The target is centromere protein M from Danio rerio.

Target sequence: MALLSPYSKVPELNTATVLLVENEEELQNKLANAIVQHEKDFNVNVRLAKKLPLPVENKEARPRIDLIVFIVSLLSERSLQSAESSLSHLHSDCFLGKVCFLVTDARCGSHTQERLVSVRKLAASHHCPVICAEHRTADGVSAAALRLLNILQVSAGMTPMSTTALYLSTLTRCSLTSDLQEDYLQ

Starting nanobody, numbered sequentially along the chain: EVQLVESGGGLVQPGGSLTLSCAASGFTVSRYTSAWYRQAPGKKRELVAGINVGGSTNYMDSVKGRFTISRDNAKNSVYLQMNSLRAEDTAVYYCATERSWAPDGFFFVGNADLWGQGTLVTVSS

Modelled complex:
Amino acid sequence: MALLSPYSKVPELNTATVLLVENEEELQNKLANAIVQHEKDFNVNVRLAKKLPLPVENKEARPRIDLIVFIVSLLSERSLQSAESSLSHLHSDCFLGKVCFLVTDARCGSHTQERLVSVRKLAASHHCPVICAEHRTADGVSAAALRLLNILQVSAGMTPMSTTALYLSTLTRCSLTSDLQEDYLQ
Amino acid sequence: EVQLVESGGGLVQPGGSLTLSCAASGFTVSRYTSAWYRQAPGKKRELVAGINVGGSTNYMDSVKGRFTISRDNAKNSVYLQMNSLRAEDTAVYYCATERSWAPDGFFFVGNADLWGQGTLVTVSS
Repeated sequence: MALLSPYSKVPELNTATVLLVENEEELQNKLANAIVQHEKDFNVNVRLAKKLPLPVENKEARPRIDLIVFIVSLLSERSLQSAESSLSHLHSDCFLGKVCFLVTDARCGSHTQERLVSVRKLAASHHCPVICAEHRTADGVSAAALRLLNILQVSAGMTPMSTTALYLSTLTRCSLTSDLQEDYLQ
Repeated sequence: EVQLVESGGGLVQPGGSLTLSCAASGFTVSRYTSAWYRQAPGKKRELVAGINVGGSTNYMDSVKGRFTISRDNAKNSVYLQMNSLRAEDTAVYYCATERSWAPDGFFFVGNADLWGQGTLVTVSS
């Protein structure tokens, strides 16, 4: 059995890869397009899968994956079961900040609250964040994409430009630019 | 040599139809996931349609029901049939293939392993 490992390849310069896993394959394309189209300081590759495990036969060609997002509809027990099953195929190192859950339909139906509790317990047991998304509007998809980008930035080890400038600003009285970093470092 | 070559772009009236072709050479296109992308002037490149190894397809919402992606394994080619064209469909269209790896249900968005040079589609009266 081939477990998905977060460290199978050396990262590309200024590039991060996110894997979206969704049994229903309904939100994946909208979310992927929103992620790629948002303004950001790094390149993002999105890969889409229905479920894990991934096939073994091309494992040496497998891209590095910096974040794995399980998309779960709370209207569907099958969606949750698929995500739980897929989770068992991850190497334990993935749970050091490289997994999160994105749930939809949290305010729909009588059983969604029970399923939301189940997802939160599952996520908490692996220290994974849970994002609730309004997926039926463009604004909701865009907001979810932005939140995933913020998580990806951390999971991929990226430093945003503004964060770098803030580091340098706390160390000197000078104005903050890329030149400030050179001056500070001598 | 490994390459993708697009053809079939041109000028077409609104409501018209056009078929784009993408000929792959140097590899077997059906072993990988392929997609069509487009880039309008001043806009970012966006996914239009994809087809994976198993033959499943995906489409952006604005083209669903109007565009059809298909693959002809004998000709080692991928096609995009575009019907009911609108002015907002004007763009350079790119064929792309992700050869690094393609499990069942896999599609890609963003950059890919291999890109064609693009073919211009203009929808104008």

All structures and binding outcomes described here are computed, not measured.

## Trial 1: Phe107 and Val109

The starting nanobody is the first baseline, and its CDR3 loop takes two mutations, Phe107 to Tyr and Val109 to Ile. Phe107 lies against target Leu48, their backbones hydrogen-bonded, while Val109 contacts target Ala32 and Leu48 and pairs with the Val46 backbone.

Predicted affinity is lower, and no reliable pose emerges. This strand-like pairing may leave little room for even an added hydroxyl or methyl group.

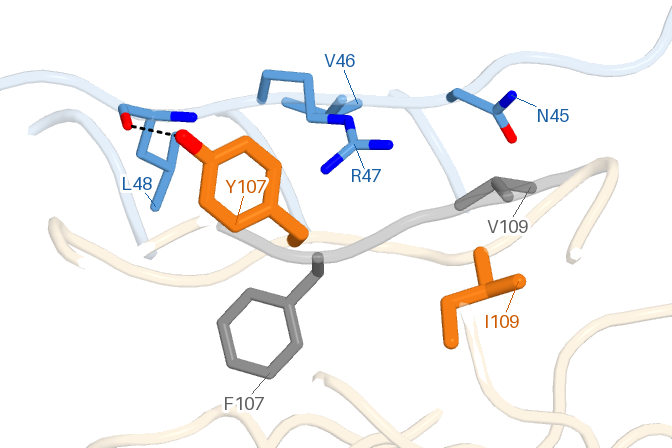
Val109 to Ile and Phe107 to Tyr, with old side chains overlaid in gray, new ones in orange, and target Val46, Arg47 and Leu48 in blue. The close-ups each come from a single predicted structure, whose polar contacts are dashed; a bond that most other predictions lack is treated as absent in the text.

## Trial 2: Thr33, Val53 and Asp104

The binder mutations are Thr33 to Gly in CDR1, Val53 to Ala in CDR2 and Asp104 to Gly in CDR3. Only Asp104 reaches the target, grazing Pro55.

The variant is probably inferior by the score, and its placement is uncertain. Added loop flexibility could be responsible, since there are few contacts to lose.

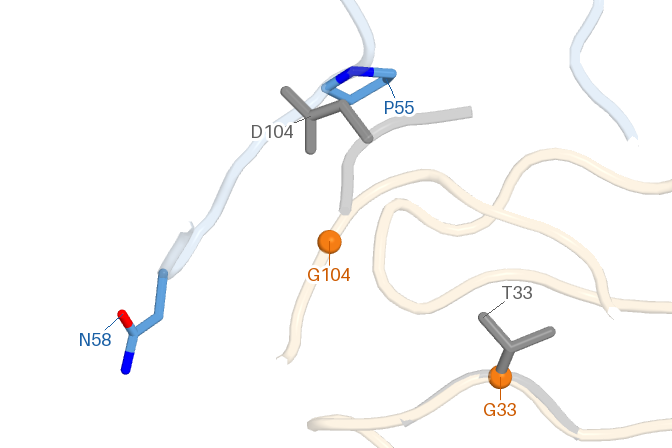
Asp104 to Gly and Thr33 to Gly, shown with target Pro55 and Asn58.

## Trial 3: Arg31, Pro103 and Asp104

This trial combines Arg31 to Ser, Pro103 to Ala and Asp104 to Gly. Binder Arg31, in CDR1, has no stable partner, while Pro103 rests on target Pro55 and Asp104 brushes it.

Predicted affinity is essentially unchanged. Ala103 and Gly104 keep those contacts, suggesting that the binder's proline ring is dispensable. Elsewhere, binder Ser100 gains hydrogen bonds, while Asp61 loses its salt bridge to target Lys30.

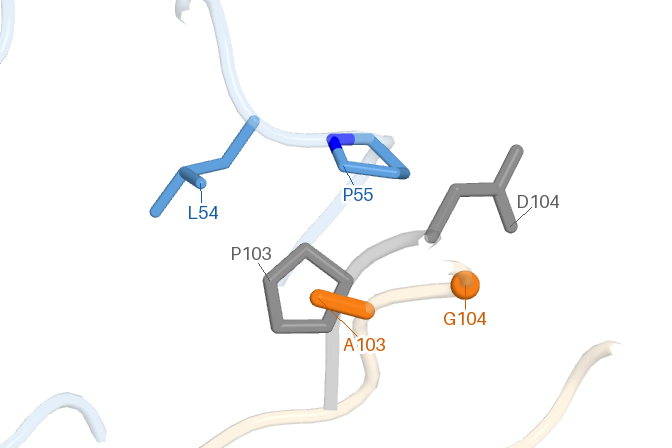
Asp104 to Gly and Pro103 to Ala, with target Leu54 and Pro55.

## Trial 4: Asn58, Trp101 and Pro103

The binder changes are Asn58 to Ile, Trp101 to Thr and Pro103 to Tyr. Asn58, in CDR2, hydrogen-bonds to target Asn29. Trp101 spans target Leu54, Ala61, Arg62 and Pro63, and Pro103 meets target Pro55.

Predicted affinity is probably lower, with no dependable pose. Isoleucine cannot make a side-chain hydrogen bond, and threonine covers far less surface than tryptophan, so either loss may contribute.

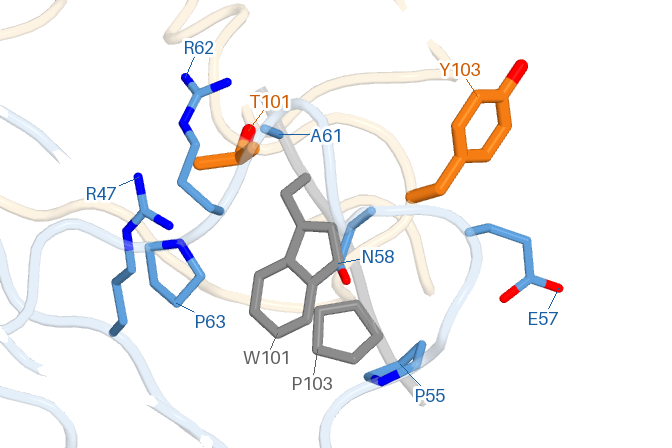
Trp101 to Thr and Pro103 to Tyr, with target Pro55, Ala61, Arg62 and Pro63.

## Trial 5: Pro103 and Asp104

Pro103 to Ala and Asp104 to Ser alter the binder residues that respectively rest on and skim target Pro55.

The variant is level with the baseline by the score. Ser104 contacts target Pro55 and hydrogen-bonds to Glu57, but Ala103 makes only glancing contacts and framework Lys44 stops packing against target Gln37. Gains and losses may cancel.

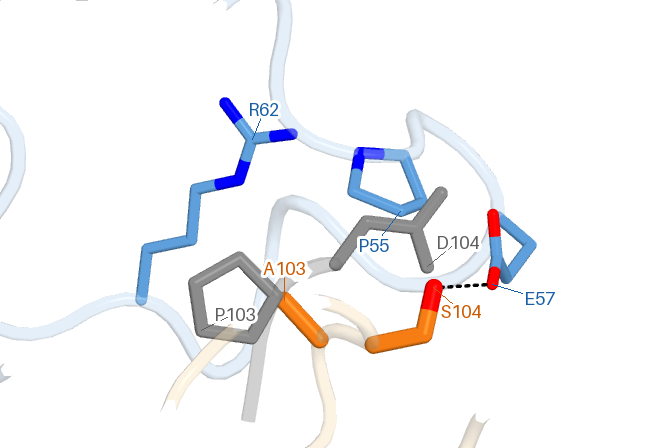
Asp104 to Ser and Pro103 to Ala, with target Pro55, Glu57 and Arg62.

## Trial 6: Thr33 and Pro103

Thr33 to Asp changes a binder residue with no lasting contact, and Pro103 to Lys replaces the ring against target Pro55.

The pair is predicted to diminish binding. No trustworthy pose shows why, though a long, charged lysine may suit that small nonpolar contact poorly.

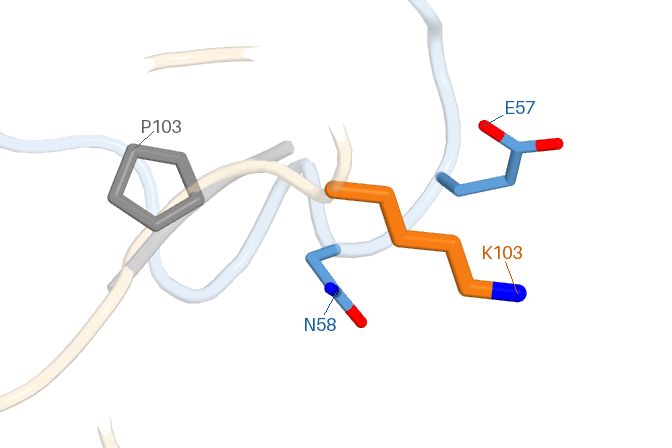
Pro103 to Lys, with target Glu57 and Asn58.

## Trial 7: Arg31 and Thr33

Arg31 to Ser and Thr33 to Ile both fall in CDR1, where neither original residue consistently touches the target.

Predicted affinity stays about the same, although the pose is uncertain. Their lack of direct contact may explain why these positions accept the substitutions.

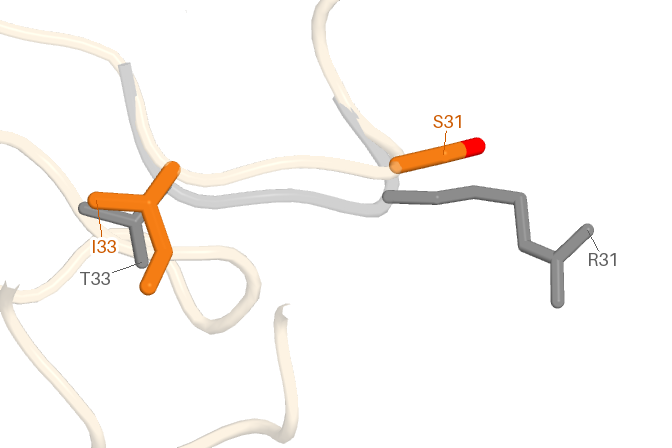
Arg31 to Ser and Thr33 to Ile, with no target residue near enough to draw.

## Trial 8: Trp101, Phe106 and Val109

CDR3 receives Trp101 to Gln, Phe106 to Ile and Val109 to Trp. On the target, Trp101 covers Leu54 and the Ala61 to Pro63 stretch, Phe106 leans on Arg47, and Val109 sits against Ala32 and Leu48.

This combination is inferior by the score and cannot be placed reliably. Glutamine gives up a broad aromatic face, and tryptophan may be too bulky at 109, but neither effect is isolated.

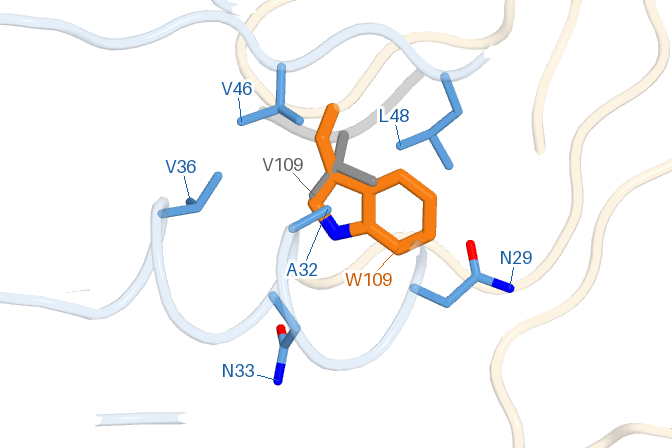
Val109 to Trp, with target Ala32, Val36, Val46 and Leu48.

## Trial 9: Trp101 and Phe108

Trp101 to Val shrinks the binder side chain on the target loop around Pro63. Phe108 to Glu replaces a ring lying against target Arg47.

The mutations are predicted to diminish binding, and the pose is unresolved. Glutamate could in principle pair with arginine, but any such attraction seems insufficient to replace the aromatic packing.

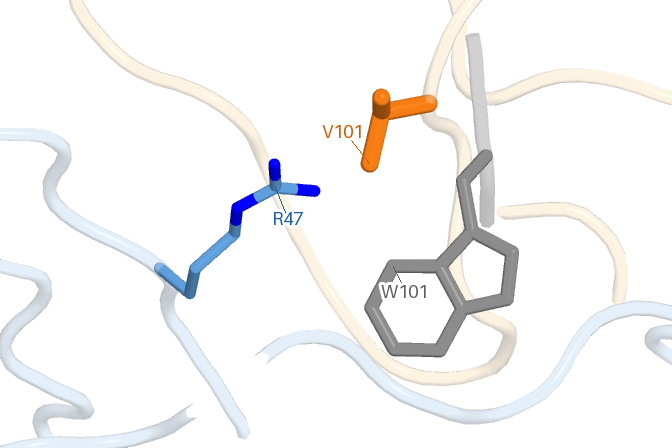
Trp101 to Val, with target Arg47.

## Trial 10: Glu98 and Trp101

Glu98 to Trp accompanies Trp101 to Met. Binder Glu98 forms a salt bridge with target Arg47, and Trp101 covers the target patch around Leu54 and Pro63.

Predicted affinity is lower, with no convincing pose. Removing the charge partner for target Arg47 and the large ring at 101 are both plausible causes.

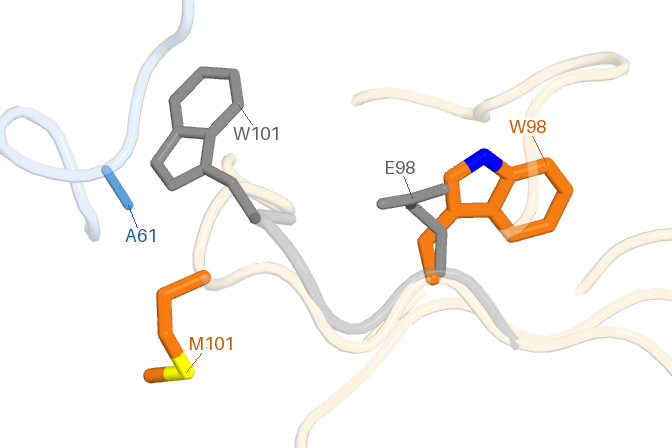
Trp101 to Met and Glu98 to Trp, with target Ala61.

## Trial 11: Trp101 and Phe106

Trp101 to Phe reduces the binder ring on target Leu54, Ala61, Arg62 and Pro63, while Phe106 to Trp enlarges the one on target Arg47.

By the score, little changes. Phe101 contacts target Glu57, Ala61 and Pro63, and Trp106 spreads across target Leu19, Arg47, Leu54, Pro55, Pro63 and Ile65. The larger ring may compensate for the smaller one. The starting design remains the baseline.

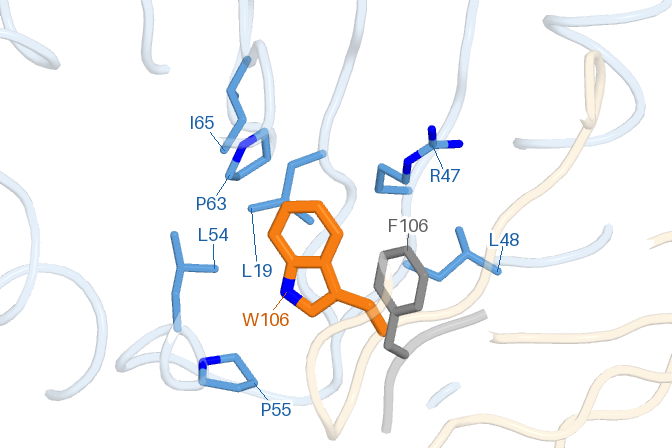
Phe106 to Trp, with target Leu19, Arg47, Leu54, Pro63 and Ile65.

## Trial 12: Pro103 and Phe106

Pro103 to Ala is paired with Phe106 to Leu. The original binder residues rest on target Pro55 and Arg47, respectively.

The pair is predicted to boost binding greatly and becomes the baseline. Ala103 now meets target Asn58, while Leu106 keeps target Arg47 and adds Leu54. Leucine may fit this partly hydrophobic surface better. Ala103 brings no gain in trials 3 and 5, which hints at Leu106 or the combination, but neither mutation is tested alone.

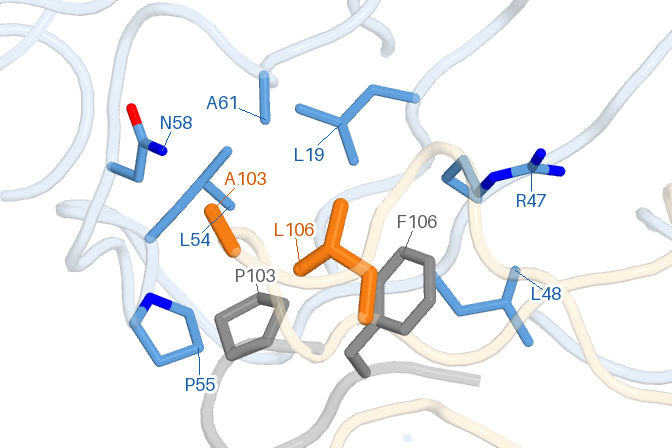
Phe106 to Leu and Pro103 to Ala, with target Arg47, Leu54, Pro55 and Asn58.

## Trial 13: Val53, Ala103 and Asp104

The new baseline takes Val53 to Ala, Ala103 to Pro and Asp104 to Gly. Val53 has no regular contact, Ala103 touches target Asn58, and Asp104 skims target Pro55, Val56 and Pro63.

Predicted affinity is comparable. Pro103 lies against target Glu57, and Gly104 has no stable partner. Alanine at 103 therefore seems unnecessary in this Leu106 variant.

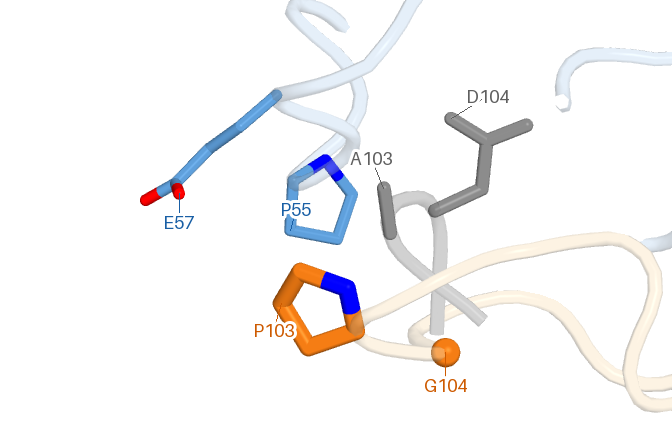
Ala103 to Pro and Asp104 to Gly, with target Pro55 and Glu57.

## Trial 14: Asp104 and Leu106

The mutations are Asp104 to Gly and Leu106 to Phe. Binder Asp104 brushes the target loop around Pro55, and Leu106 contacts target Arg47 and Leu54.

The variant roughly ties the baseline by the score. Phe106 packs only against target Arg47, but binder Gly104 and Ser100 make backbone hydrogen bonds with target Pro55 and Arg62, respectively. Glycine's flexibility may allow a fit that offsets the loss of leucine.

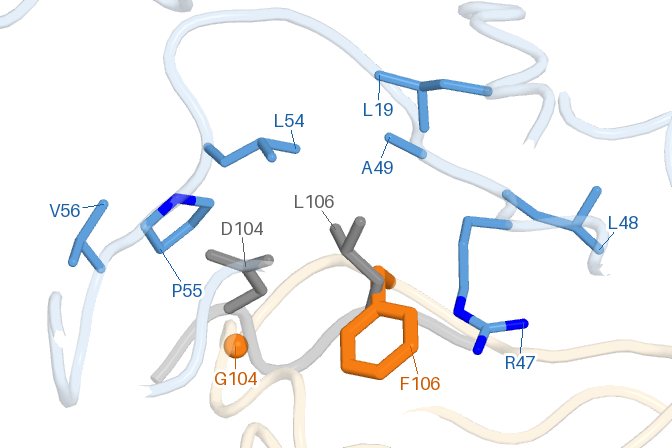
Leu106 to Phe and Asp104 to Gly, with target Arg47, Leu54 and Pro55.

## Trial 15: Val53, Asp104 and Leu106

Here Val53 to Ser joins Asp104 to Ser and Leu106 to Phe. Binder Val53 lacks a steady partner, Asp104 grazes the target's Pro55 loop, and Leu106 touches target Arg47 and Leu54.

Predicted affinity is far lower, and the binder shifts position. Phe106 again contacts only target Arg47, while Ser104 skims Pro55 without the backbone bond seen in trial 14. The loss of leucine may thus go uncompensated, despite a new salt bridge from binder Arg31 to target Glu57. Ser53 could also contribute.

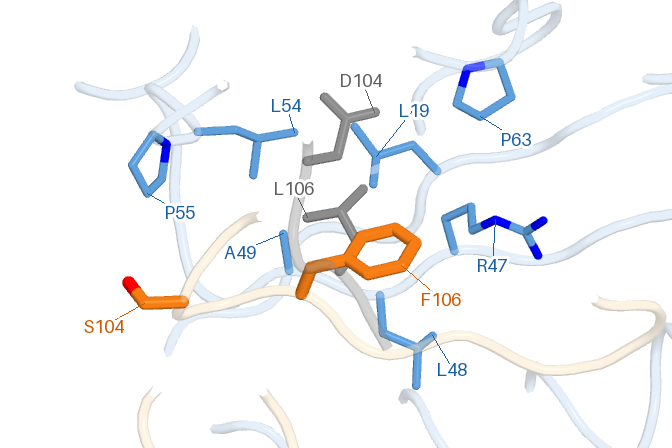
Leu106 to Phe and Asp104 to Ser, with target Arg47, Leu54, Pro55 and Pro63.

## Trial 16: Asp104, Leu106 and Phe107

CDR3 takes Asp104 to Tyr, Leu106 to Tyr and Phe107 to Glu. Asp104 lightly touches the target's Pro55 loop, Leu106 meets target Arg47 and Leu54, and Phe107 both packs and pairs backbones with target Leu48.

The result is markedly inferior by the score, with no credible pose. Placing a charge against target Leu48 is a likely cost, and the tyrosines may add crowding.

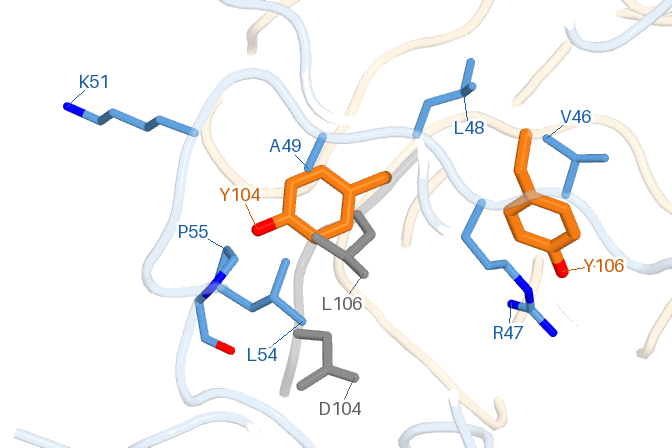
Asp104 to Tyr and Leu106 to Tyr, with target Arg47, Leu48, Leu54 and Pro55.

## Trial 17: Arg31, Thr33 and Asn58

The binder mutations are Arg31 to Ser, Thr33 to Asp and Asn58 to Arg. Only Asn58 has a consistent contact, its hydrogen bond to target Asn29.

Predicted affinity is higher, and all three enter the baseline. Arg58 lies along target Glu25, Asn29 and Leu48, forming a salt bridge with Glu25 and a hydrogen bond to Gln28. Binder Trp101 also gains packing on target Leu54, Ala61 and Arg62. Arginine's reach and charge offer one explanation, but the CDR1 mutations may help indirectly.

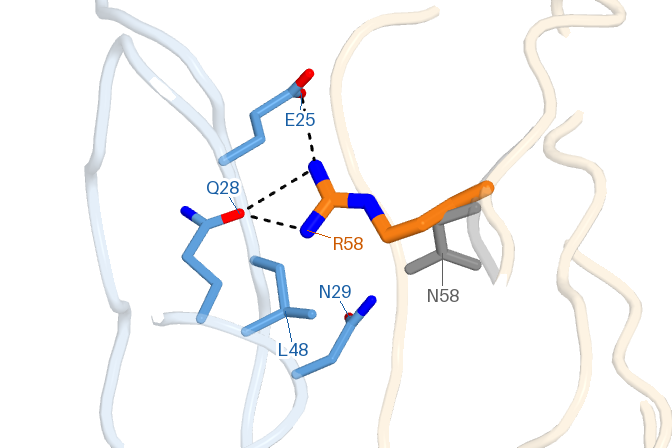
Binder Asn58 to Arg, with target Glu25, Gln28, Asn29 and Leu48.

## Trial 18: Val29 and Arg58

Val29 to Phe changes a CDR1 residue with no persistent target contact. Arg58 to Asn removes the binder side chain engaging target Glu25, Gln28, Asn29 and Leu48.

This variant is superior by the score and becomes the baseline. Asn58 recovers its hydrogen bond to target Asn29, Phe29 finds no steady partner, and binder Asp61 loses its salt bridge to target Lys30. These contacts do not explain the gain. Phe29 may help organize CDR1, and Arg58 appears dispensable.

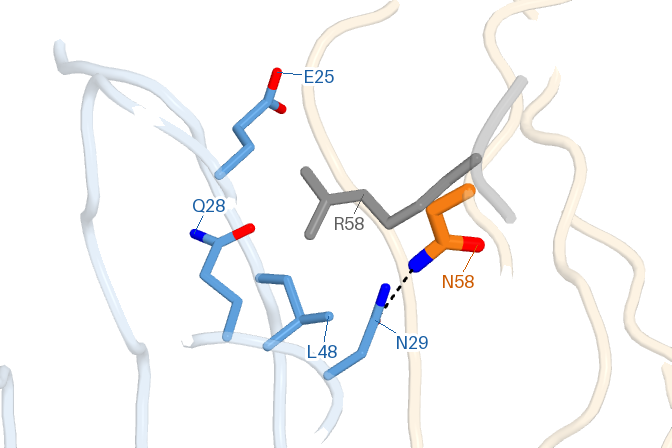
Binder Arg58 to Asn, with target Glu25, Gln28, Asn29 and Leu48.

## Trial 19: Ala102, Ala103 and Leu106

CDR3 receives Ala102 to Gly, Ala103 to Asp and Leu106 to Phe. In this baseline, Ala102 rests on target Leu54, Ala103 pairs backbones with target Pro55, and Leu106 lightly touches target Leu19, Arg47, Leu48 and Leu54.

The set is predicted to diminish binding sharply. Gly102 only brushes the target loop, Asp103 moves to target Val56, and Phe106 lies along target Leu48, Ala49 and Lys50, with a backbone hydrogen bond to Arg47. Binder Asp33 and Asp61 gain salt bridges, but Asn58 loses its bond to target Asn29. Losing the hold on target Leu54 and Pro55 may outweigh the new charge pairs.

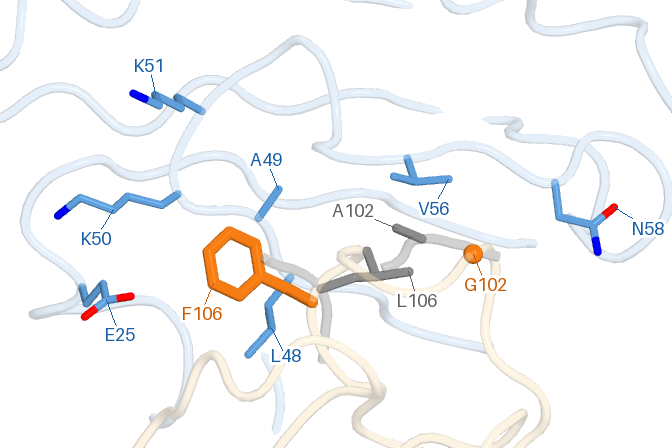
Leu106 to Phe and Ala102 to Gly, with target Leu48, Ala49, Lys50 and Val56.

## What the predictions favor

The best design comes from trial 18, with a confidently modelled interface and far higher predicted affinity than the start. It carries Val29 to Phe, Arg31 to Ser, Thr33 to Asp, Pro103 to Ala and Phe106 to Leu.

Final sequence: EVQLVESGGGLVQPGGSLTLSCAASGFTFSSYDSAWYRQAPGKKRELVAGINVGGSTNYMDSVKGRFTISRDNAKNSVYLQMNSLRAEDTAVYYCATERSWAADGLFFVGNADLWGQGTLVTVSS

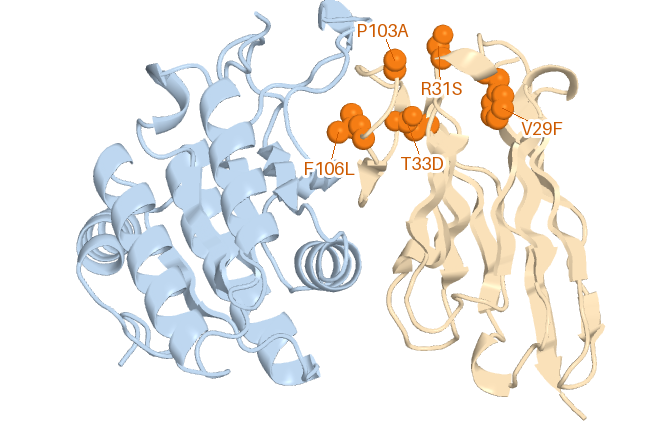
The final complex, with the target in pale blue, the binder in pale orange and the mutated side chains as orange spheres.

The predictions favor a CDR3 that pairs with the target strand from Val46 to Leu48. Binder Phe107 and Val109 supply backbone bonds and hydrophobic packing, while aromatic Phe108 and acidic Glu98 hold target Arg47. Alongside, binder Lys44, Arg45, Leu47, Asn58 and Tyr59 hydrogen-bond to the target helix at Asn29, Asn33 and Gln37, often through backbone atoms.

Against the target loop from Leu54 to Pro63, the preferred binder has a large aromatic at 101, small alanines at 102 and 103, and leucine at 106. Phenylalanine at 106 matches leucine only in a variant with Gly104. In CDR1, Phe29, Ser31 and Asp33 are favored as a group, although direct contacts do not show why.

The predictions argue against nonaromatic residues at 101, glutamate at 107 or 108, extra bulk at 109 and loss of the acid at 98, though each warning comes from combined mutations. Extra salt bridges do not reliably raise predicted affinity, so preserving the backbone pairing and nonpolar fit appears to matter more.